# Designing a minibinder for a Linum tenue S-protein homolog

The target is an S-protein homolog from Linum tenue.

Target sequence: MIIIMARPSDSMAAAVYITNLLSEEILTVHCQSKDDDLGGHAVAVGATYHWDFGTNLRTLFWCKLAIEDKRIFFVAYDDDSREPGFGSWAACDDRLYGMPQDRLPFLKALWT

Starting binder: QSVFSFANLDPDNPSELQAVKLVVGVALVDPDSPKIMKLLRVIRKRLKKSKSKRGKKLLKQVTDIIEAYDARQAAAQ

Co-folded model of the target and the binder:
Amino acid sequence: MIIIMARPSDSMAAAVYITNLLSEEILTVHCQSKDDDLGGHAVAVGATYHWDFGTNLRTLFWCKLAIEDKRIFFVAYDDDSREPGFGSWAACDDRLYGMPQDRLPFLKALWT
Amino acid sequence: QSVFSFANLDPDNPSELQAVKLVVGVALVDPDSPKIMKLLRVIRKRLKKSKSKRGKKLLKQVTDIIEAYDARQAAAQ
Repeated sequence: MIIIMARPSDSMAAAVYITNLLSEEILTVHCQSKDDDLGGHAVAVGATYHWDFGTNLRTLFWCKLAIEDKRIFFVAYDDDSREPGFGSWAACDDRLYGMPQDRLPFLKALWT
Repeated sequence: QSVFSFANLDPDNPSELQAVKLVVGVALVDPDSPKIMKLLRVIRKRLKKSKSKRGKKLLKQVTDIIEAYDARQAAAQ
């Protein structure tokens, strides 16, 4: 019998998407995890910044969003969430929406 | 890592179609936004070229949202 040894820690593919749905402002996005600093990215209106990564069941990404003089800090991906594998976020003029897979978006944060 | 504009959407790229689902979701909770509808019209134009089942499904969904919006605007006139 051929024994195929698959460990539980084998990575699954996951992704985060951050979309600029603002009226007129460029969105600055800076995301990082314990092991990776993804750097700053400028996201034009009607554009999406995204990245794929392997998850080891403990992956956590947090992000800073910035427009002119306002900021949002939030957790963009957490393996402990109910819907691992995707983090989808929309920056709108008055708020940040998060969208669980196959569900309606929810209010995540307000600009401060 | 990648940044793309919906004006340049590849209608058969799974990652970019995943981003379209977010715009659709926002349109469902903010259904009277002219700005979101403008973006959906750009997306619809790109999705019309899709060869995939997923892209064609999104095309129908986006089209339905735009047409419902247009009907509500016409009725409010």

Every structure and binding effect here is a computer prediction, not a measurement.

## 1. Gln1Met + Ser5Ile

Problem: The binder's N-terminal Gln1 touches target Leu38, Tyr49 and Trp51 and hydrogen-bonds to His41 and Tyr49. Its strand residue Ser5 grazes target Gly46 and Ala47. Is Gln1Met + Ser5Ile predicted to improve or worsen binding?

Solution: Worsen it greatly, with no reliable placement for the binder. Losing glutamine's hydrogen-bonding amide may contribute. The starting binder remains the template, the best design so far, on which each new one is built.

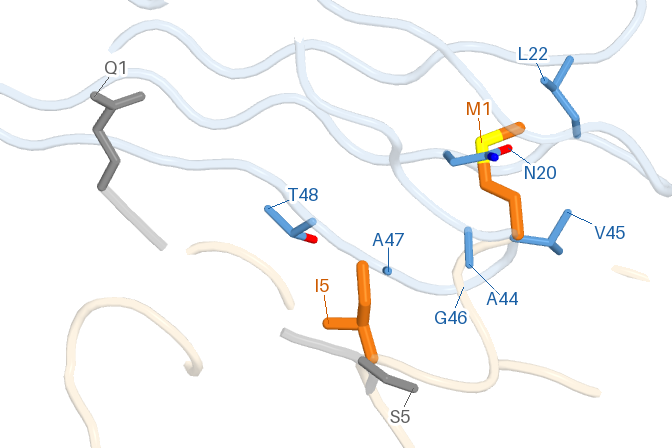
Gln1Met + Ser5Ile laid onto the earlier pose near target Gly46 and Ala47, with old side chains gray, new ones orange and target residues blue. Each close-up shows one of several predicted models, with close polar atoms joined by dashes; the text counts only contacts that most of the models share.

## 2. Leu22Arg + Val26Phe

Problem: In the binder's first helix, Leu22 rests against target Ser88, Trp89, Ala90 and Met99, and Val26 against Leu21. What is the expected consequence of Leu22Arg + Val26Phe?

Solution: Reduced binding is predicted, and the pose is uncertain. A charge on a largely nonpolar patch could be costly, as could the bulky ring.

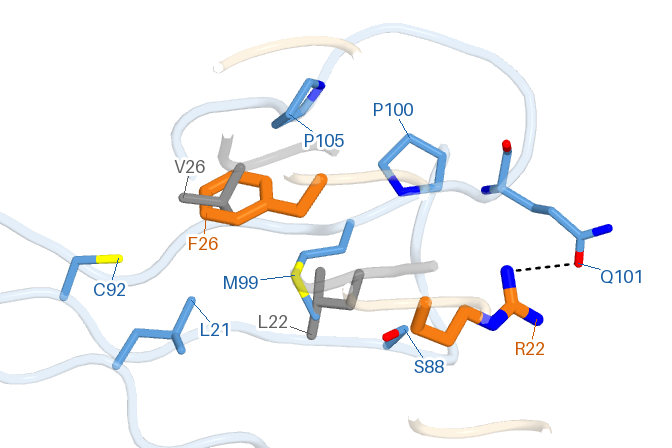
Leu22Arg + Val26Phe with target Leu21, Ser88 and Met99.

## 3. Val3Ala + Ile36Met

Problem: Val3, in the binder's strand, touches target Tyr49, while Ile36, in its second helix, touches target Leu21. Is Val3Ala + Ile36Met predicted to bind worse than the template?

Solution: Yes, much worse, without a dependable pose. Alanine offers Tyr49 less surface, and flexible methionine may fit Leu21 less snugly.

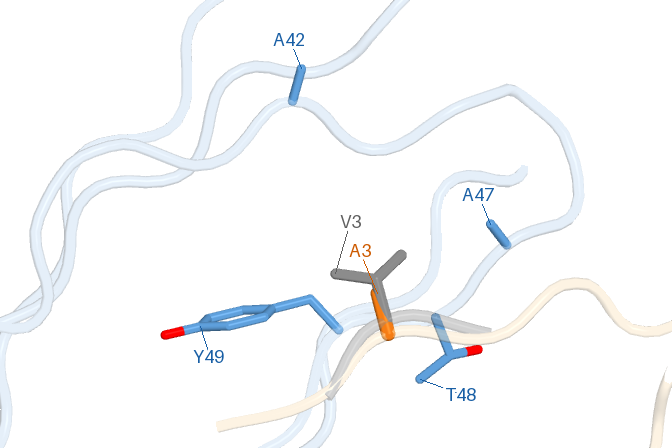
Val3Ala with target Ala42, Thr48 and Tyr49.

## 4. Ser2Lys + Leu39Tyr

Problem: Near the binder's tip, Ser2 holds target His50 through backbone and side-chain hydrogen bonds. Leu39, in the second helix, meets target Gly46. Would Ser2Lys + Leu39Tyr strengthen the modelled grip?

Solution: Yes, greatly, and this becomes the template. Lys2 keeps the backbone bond but loses the side-chain one. Tyr39 retains Gly46, reaches target Leu21 and hydrogen-bonds to the backbone of target Leu22. Binder Phe6 also gains Leu21, while Gln1 loses its packing against Tyr49. Tyrosine's ring and hydroxyl plausibly suit this loop's nonpolar side chain and exposed backbone, though neither change is tested alone.

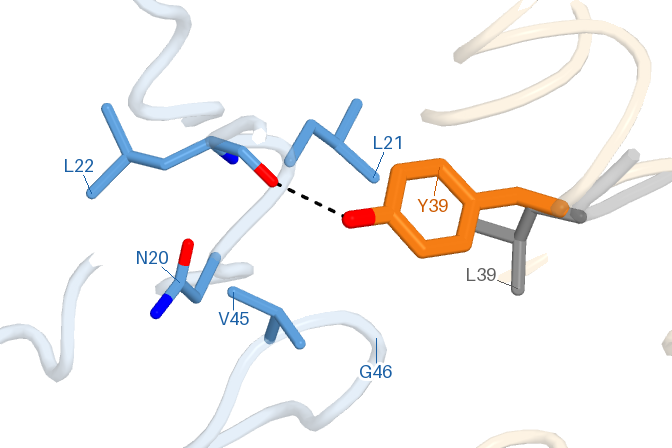
Leu39Tyr with target Leu21, Leu22 and Gly46.

## 5. Gly25Leu + Leu28Ile

Problem: In the binder's first helix, Gly25 skims target Met99 and Pro105, and Leu28 leans on Leu104. Does Gly25Leu + Leu28Ile make the predicted association less stable?

Solution: Yes, far less, and no convincing pose emerges. Glycine may let the helix approach more closely than a side chain would allow.

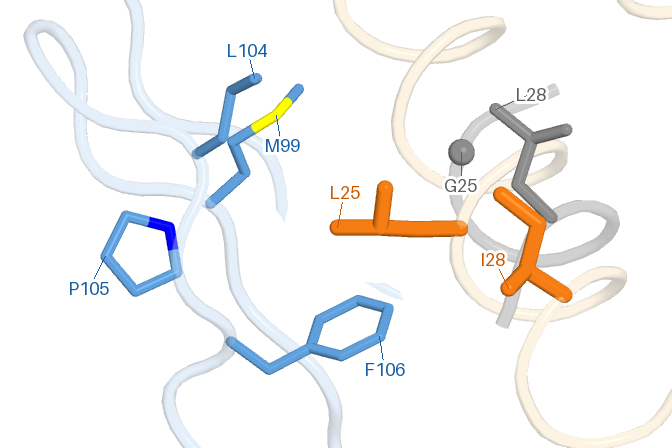
Gly25Leu + Leu28Ile with target Met99, Leu104 and Pro105.

## 6. Ser5Leu + Leu22Phe

Problem: Binder Ser5 lies lightly beside target Gly46 and Ala47, and binder Leu22 covers the Ser88–Ala90 stretch and Met99. Should we expect Ser5Leu + Leu22Phe to improve or worsen binding?

Solution: The prediction is much worse. Leu5 only brushes target Ala44 through Ala47. Phe22 keeps Ser88 and Met99 and picks up Tyr17, but loses Trp89 and Ala90. The flat ring may fit this patch less well than leucine, despite contacts gained elsewhere.

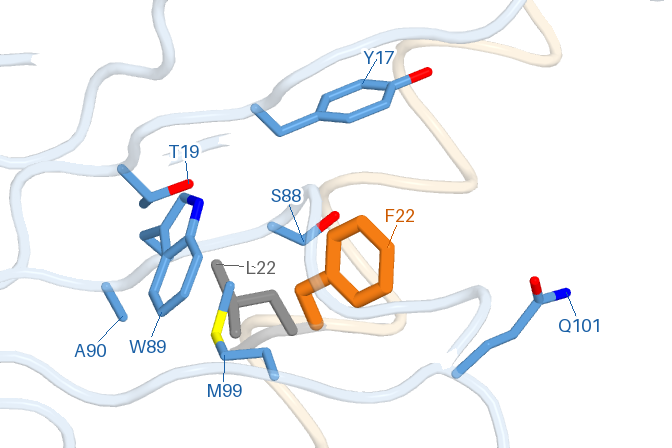
Leu22Phe with target Tyr17, Ser88, Trp89, Ala90 and Met99.

## 7. Val29Tyr + Ile36Trp

Problem: Val29, late in the binder's first helix, nestles among target Tyr97, Leu104 and Pro105. Binder Ile36 meets target Leu21. How does Val29Tyr + Ile36Trp affect computed binding?

Solution: Predicted binding falls sharply, and the pose is unresolved. One or both aromatics may overfill a space suited to a compact side chain.

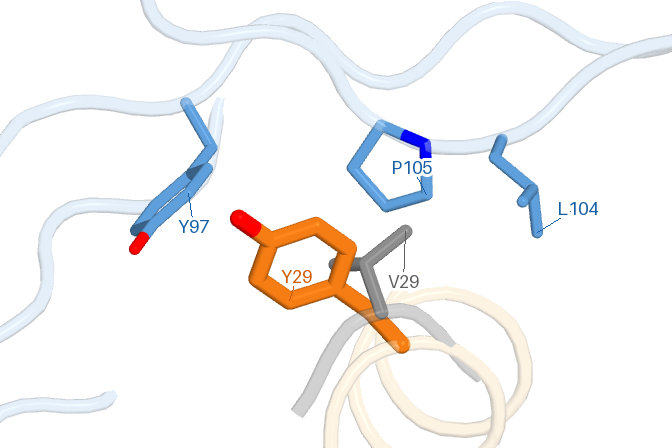
Val29Tyr with target Tyr97, Leu104 and Pro105.

## 8. Leu28Arg + Asp30Glu

Problem: Binder Leu28 touches target Leu104, while Asp30, in the loop after the first helix, has no lasting target contact. Is Leu28Arg + Asp30Glu a worse binder than the template in the model?

Solution: No, it is predicted to be better and becomes the template. Arg28 still touches Leu104, although binder Phe6 loses Leu21. Glu30 now lies against target Tyr97 and hydrogen-bonds to it. Glutamate's extra reach may outweigh repulsion from nearby target Asp94, but the credit belongs to the pair.

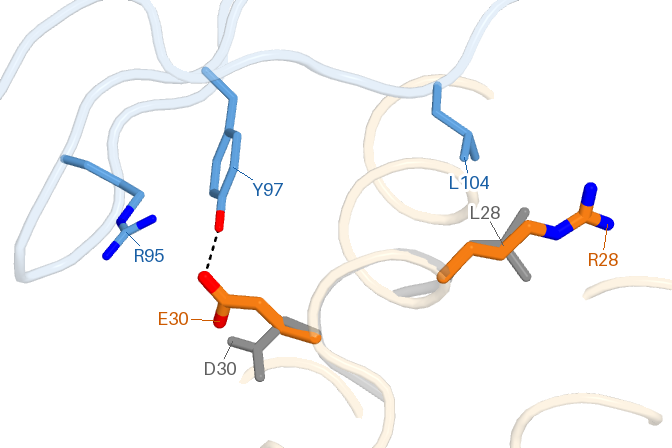
Leu28Arg + Asp30Glu with target Arg95, Tyr97 and Leu104.

## 9. Ala19Gly + Arg28Asn

Problem: Along the binder's first helix, Ala19 sits against target Thr48 and Arg28 against Leu104. Would Ala19Gly + Arg28Asn tighten the predicted grip?

Solution: No, it weakens it considerably. Gly19 loses Thr48 and merely grazes Tyr17, while Asn28 hardly reaches Leu104. Both changes remove nonpolar surface and are less favorable in a helix, which could explain the drop.

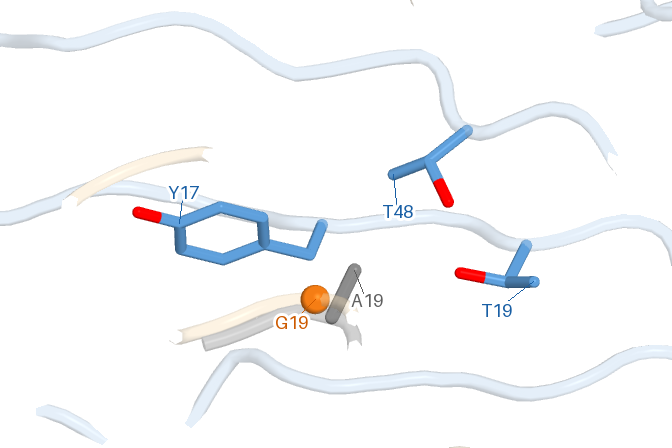
Ala19Gly with target Tyr17, Thr19 and Thr48.

## 10. Val3Ile + Gly25Phe

Problem: Binder Val3 contacts target Tyr49, and Gly25 passes lightly over target Met99 and Pro105. Does Val3Ile + Gly25Phe destabilize the modelled complex?

Solution: Yes, it is predicted to be less stable. Ile3 keeps Tyr49 and Phe25 presses against Met99 and Pro105, but binder Arg28 loses Leu104. The ring may gain its contacts by displacing the neighboring part of the helix.

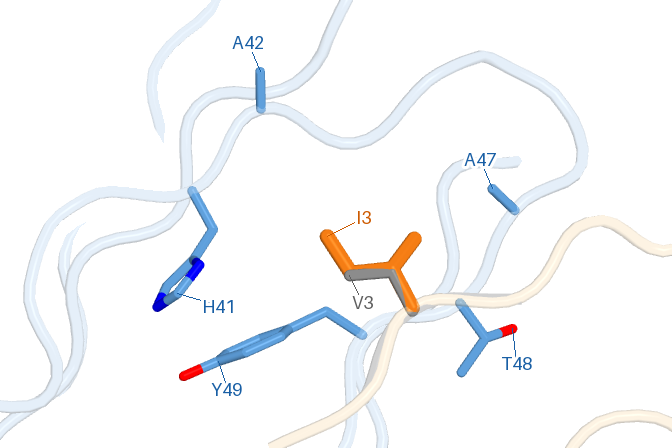
Val3Ile with target His41, Thr48 and Tyr49.

## 11. Phe4Leu + Ile36Pro

Problem: Phe4 pairs the binder's strand with the backbone of target Thr48 and lies across Thr48 and His50. Binder Ile36 touches target Leu21. Does Phe4Leu + Ile36Pro help or hurt predicted binding?

Solution: It hurts badly, leaving no trustworthy pose. Proline lacks the backbone NH a helix needs, and leucine may cover the target strand less well than a ring.

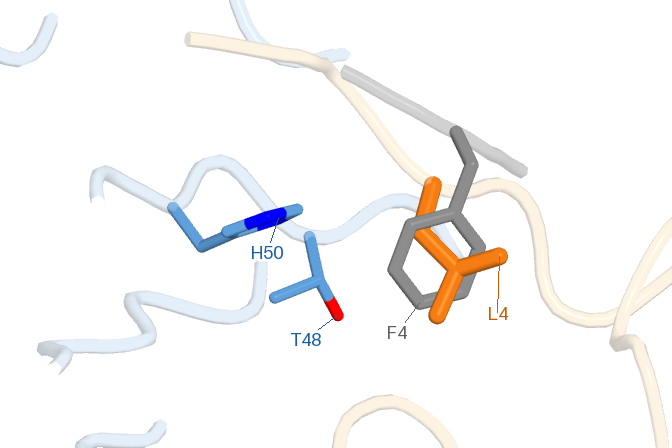
Phe4Leu with target Thr48 and His50.

## 12. Glu30Asn + Tyr39Leu

Problem: Binder Glu30 hydrogen-bonds to target Tyr97. Tyr39 touches target Leu21, Val45 and Gly46 and bonds to the backbone of target Leu22. What does the model expect from Glu30Asn + Tyr39Leu?

Solution: Greatly reduced binding, with the binder's position in doubt. Leucine cannot make tyrosine's side-chain hydrogen bond, and asparagine, like the original aspartate, may be too short for Tyr97.

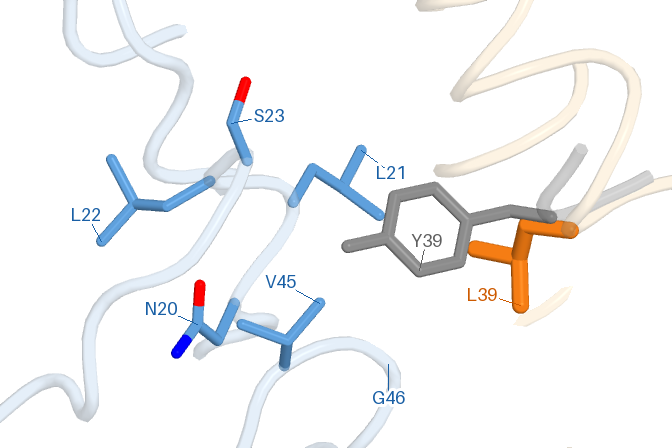
Tyr39Leu with target Leu21, Leu22, Val45 and Gly46.

## 13. Phe6Met + Leu22Phe

Problem: Phe6, just past the binder's strand, touches target Thr19 and Gly46 and shares a backbone hydrogen bond with Gly46. Binder Leu22 covers the patch around target Trp89. Is Phe6Met + Leu22Phe expected to bind worse than the template?

Solution: Yes, far worse, and it cannot be placed reliably. Phe22 has now appeared in two poor designs, making it a suspect, but losing the ring at position 6 may also matter.

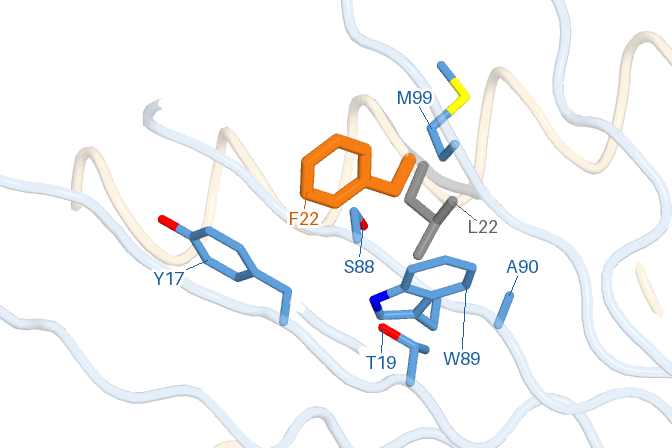
Leu22Phe with target Ser88, Trp89, Ala90 and Met99.

## 14. Gln1Ile + Gln18Phe

Problem: Binder Gln1 touches target Leu38 and Tyr49 and hydrogen-bonds to His41 and Tyr49. Gln18, in the first helix, rests on target Tyr17. Would Gln1Ile + Gln18Phe firm up the computed grip?

Solution: No, the predicted grip is much weaker. Ile1 touches His41 and Tyr49 without hydrogen bonds, and Phe18 stays on Tyr17. As with Met1 earlier, nonpolar contact may be a poor substitute for the amide's bonds.

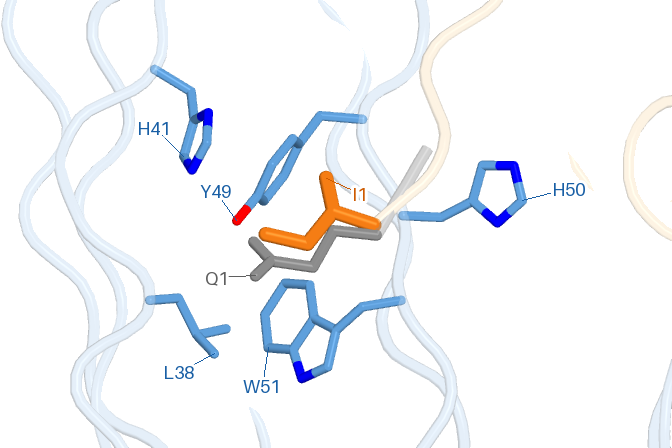
Gln1Ile with target Leu38, His41 and Tyr49.

## 15. Val29Lys + Ile36Thr

Problem: Binder Val29 sits among target Tyr97, Leu104 and Pro105, and Ile36 beside target Leu21. Does Val29Lys + Ile36Thr lower the association's predicted stability?

Solution: Yes, steeply, and no credible pose is found. Both changes bring polar groups to nonpolar contacts, where shedding water is probably costly.

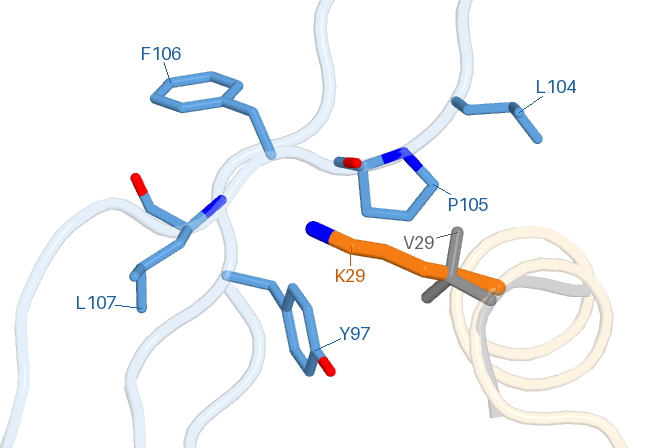
Val29Lys laid onto the earlier pose with target Tyr97, Leu104 and Pro105.

## 16. Phe6Leu + Val29Pro

Problem: Binder Phe6 lies over target Thr19 and Gly46, while Val29 meets target Tyr97, Leu104 and Pro105. Will Phe6Leu + Val29Pro improve or worsen modelled binding?

Solution: Worsen it markedly, with the pose again uncertain. Proline may distort the helix end, and leucine, like methionine, may not replace Phe6's broad face.

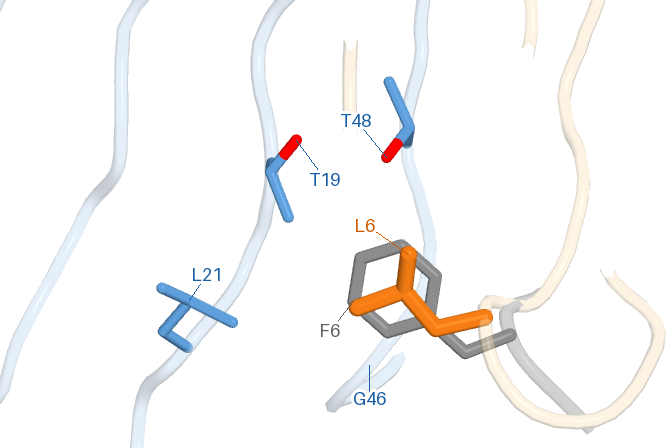
Phe6Leu with target Thr19, Leu21, Gly46 and Thr48.

## 17. Val3Gln + Ser15Thr

Problem: Binder Val3 touches target Tyr49, and Ser15, early in the first helix, touches target Tyr17. What is the predicted effect of Val3Gln + Ser15Thr?

Solution: Enhanced binding is predicted, so this becomes the template. Gln3 keeps Tyr49, adds Thr48 and hydrogen-bonds to the backbone of target Ala42. Thr15 keeps Tyr17 and adds His50. Binder Ser5 settles against Ala47, while Tyr39 loses Val45. Glutamine offers a hydrogen bond that valine, alanine and isoleucine cannot, and threonine's methyl adds surface, so either may help.

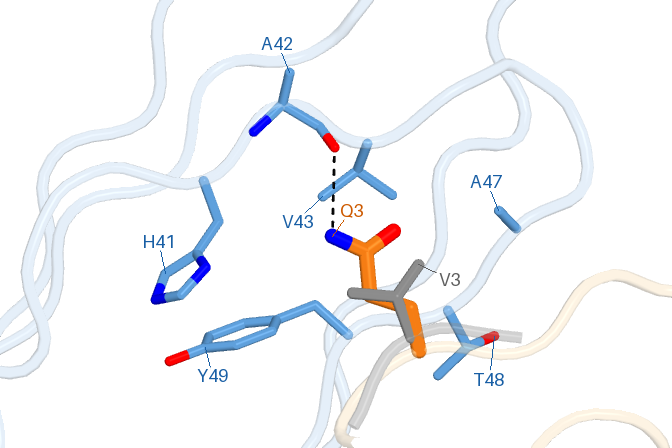
Val3Gln with target Ala42, Thr48 and Tyr49.

## 18. Arg28Leu + Glu30Leu

Problem: Binder Arg28 leans on target Leu104, and Glu30 hydrogen-bonds to target Tyr97 near Asp94. Does Arg28Leu + Glu30Leu fall below the template in predicted binding?

Solution: Yes, far below. Leu28 scarcely meets Leu104, and Leu30 touches Tyr97 without the hydrogen bond. Binder Val26 loses Tyr97, Val29 loses Pro105, and Lys35 loses its salt bridge to Asp93. Glu30 may help seat this region despite its acidic neighbor.

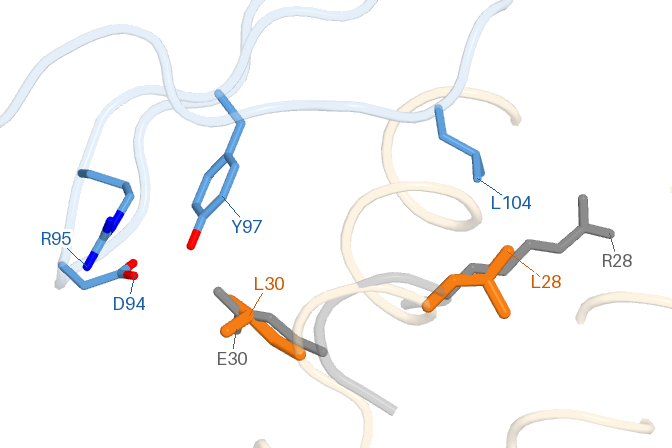
Arg28Leu + Glu30Leu with target Asp94, Tyr97 and Leu104.

## 19. Ala19Phe + Val29Ile

Problem: Binder Ala19 faces target Thr48, and Val29 faces target Tyr97, Leu104 and Pro105. Would Ala19Phe + Val29Ile strengthen the expected grip?

Solution: No, the predicted grip weakens greatly and no pose is dependable. Position 19 may want just a methyl group, since glycine also fared poorly. The pairing leaves isoleucine's own effect unknown.

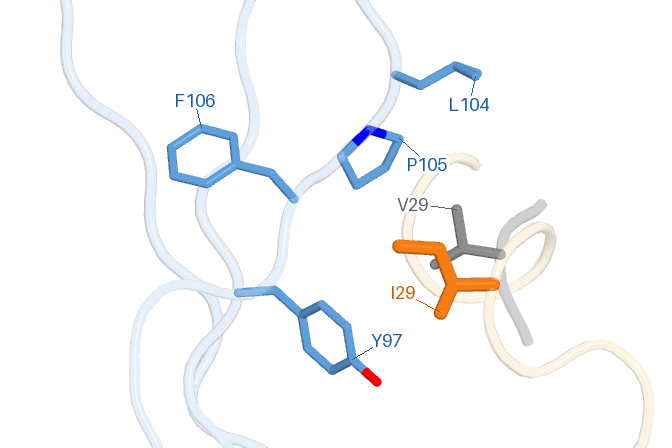
Val29Ile with target Tyr97, Leu104 and Pro105.

## What this target wants

The best design is number 17, carrying Ser2Lys + Val3Gln + Ser15Thr + Leu28Arg + Asp30Glu + Leu39Tyr. It has a confidently modelled interface and is predicted to bind far better than the starting binder.

Final binder: QKQFSFANLDPDNPTELQAVKLVVGVARVEPDSPKIMKYLRVIRKRLKKSKSKRGKKLLKQVTDIIEAYDARQAAAQ

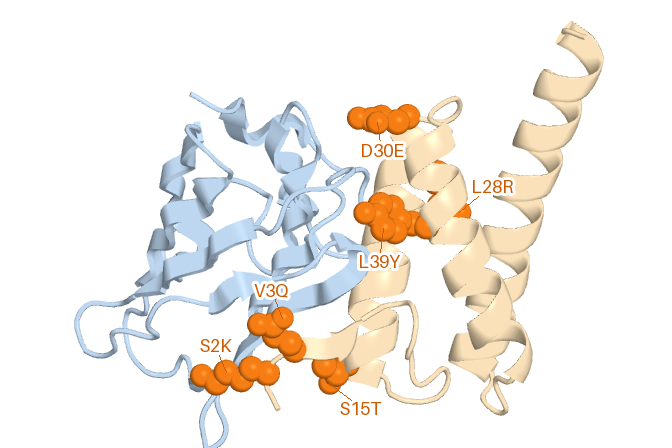
The final complex, with the target pale blue, the binder pale orange and changed side chains as orange spheres.

The predictions favor a binder strand whose backbone pairs with target His50, Thr48 and Gly46 through Lys2, Phe4 and Phe6. They favor keeping both aromatic rings there, with hydrogen-bonding glutamines at positions 1 and 3.

On the helices, they favor compact side chains: Thr15 by target Tyr17 and His50, Ala19 against Thr48, Leu22 on the Trp89 patch, Gly25 near Met99, Val29 among Tyr97, Leu104 and Pro105, and Val26 and Ile36 against Leu21. Around that core, they favor longer polar residues, with Arg28 along target Leu104, Glu30 bonding to Tyr97, Lys35 pairing with Asp93 and Tyr39 reaching the backbone of target Leu22.

Because every change came with a partner, individual effects remain inferences. Overall, the predictions argue against adding bulk or charge to the nonpolar core, putting proline in the helices, and trading hydrogen-bonding side chains for purely hydrophobic ones.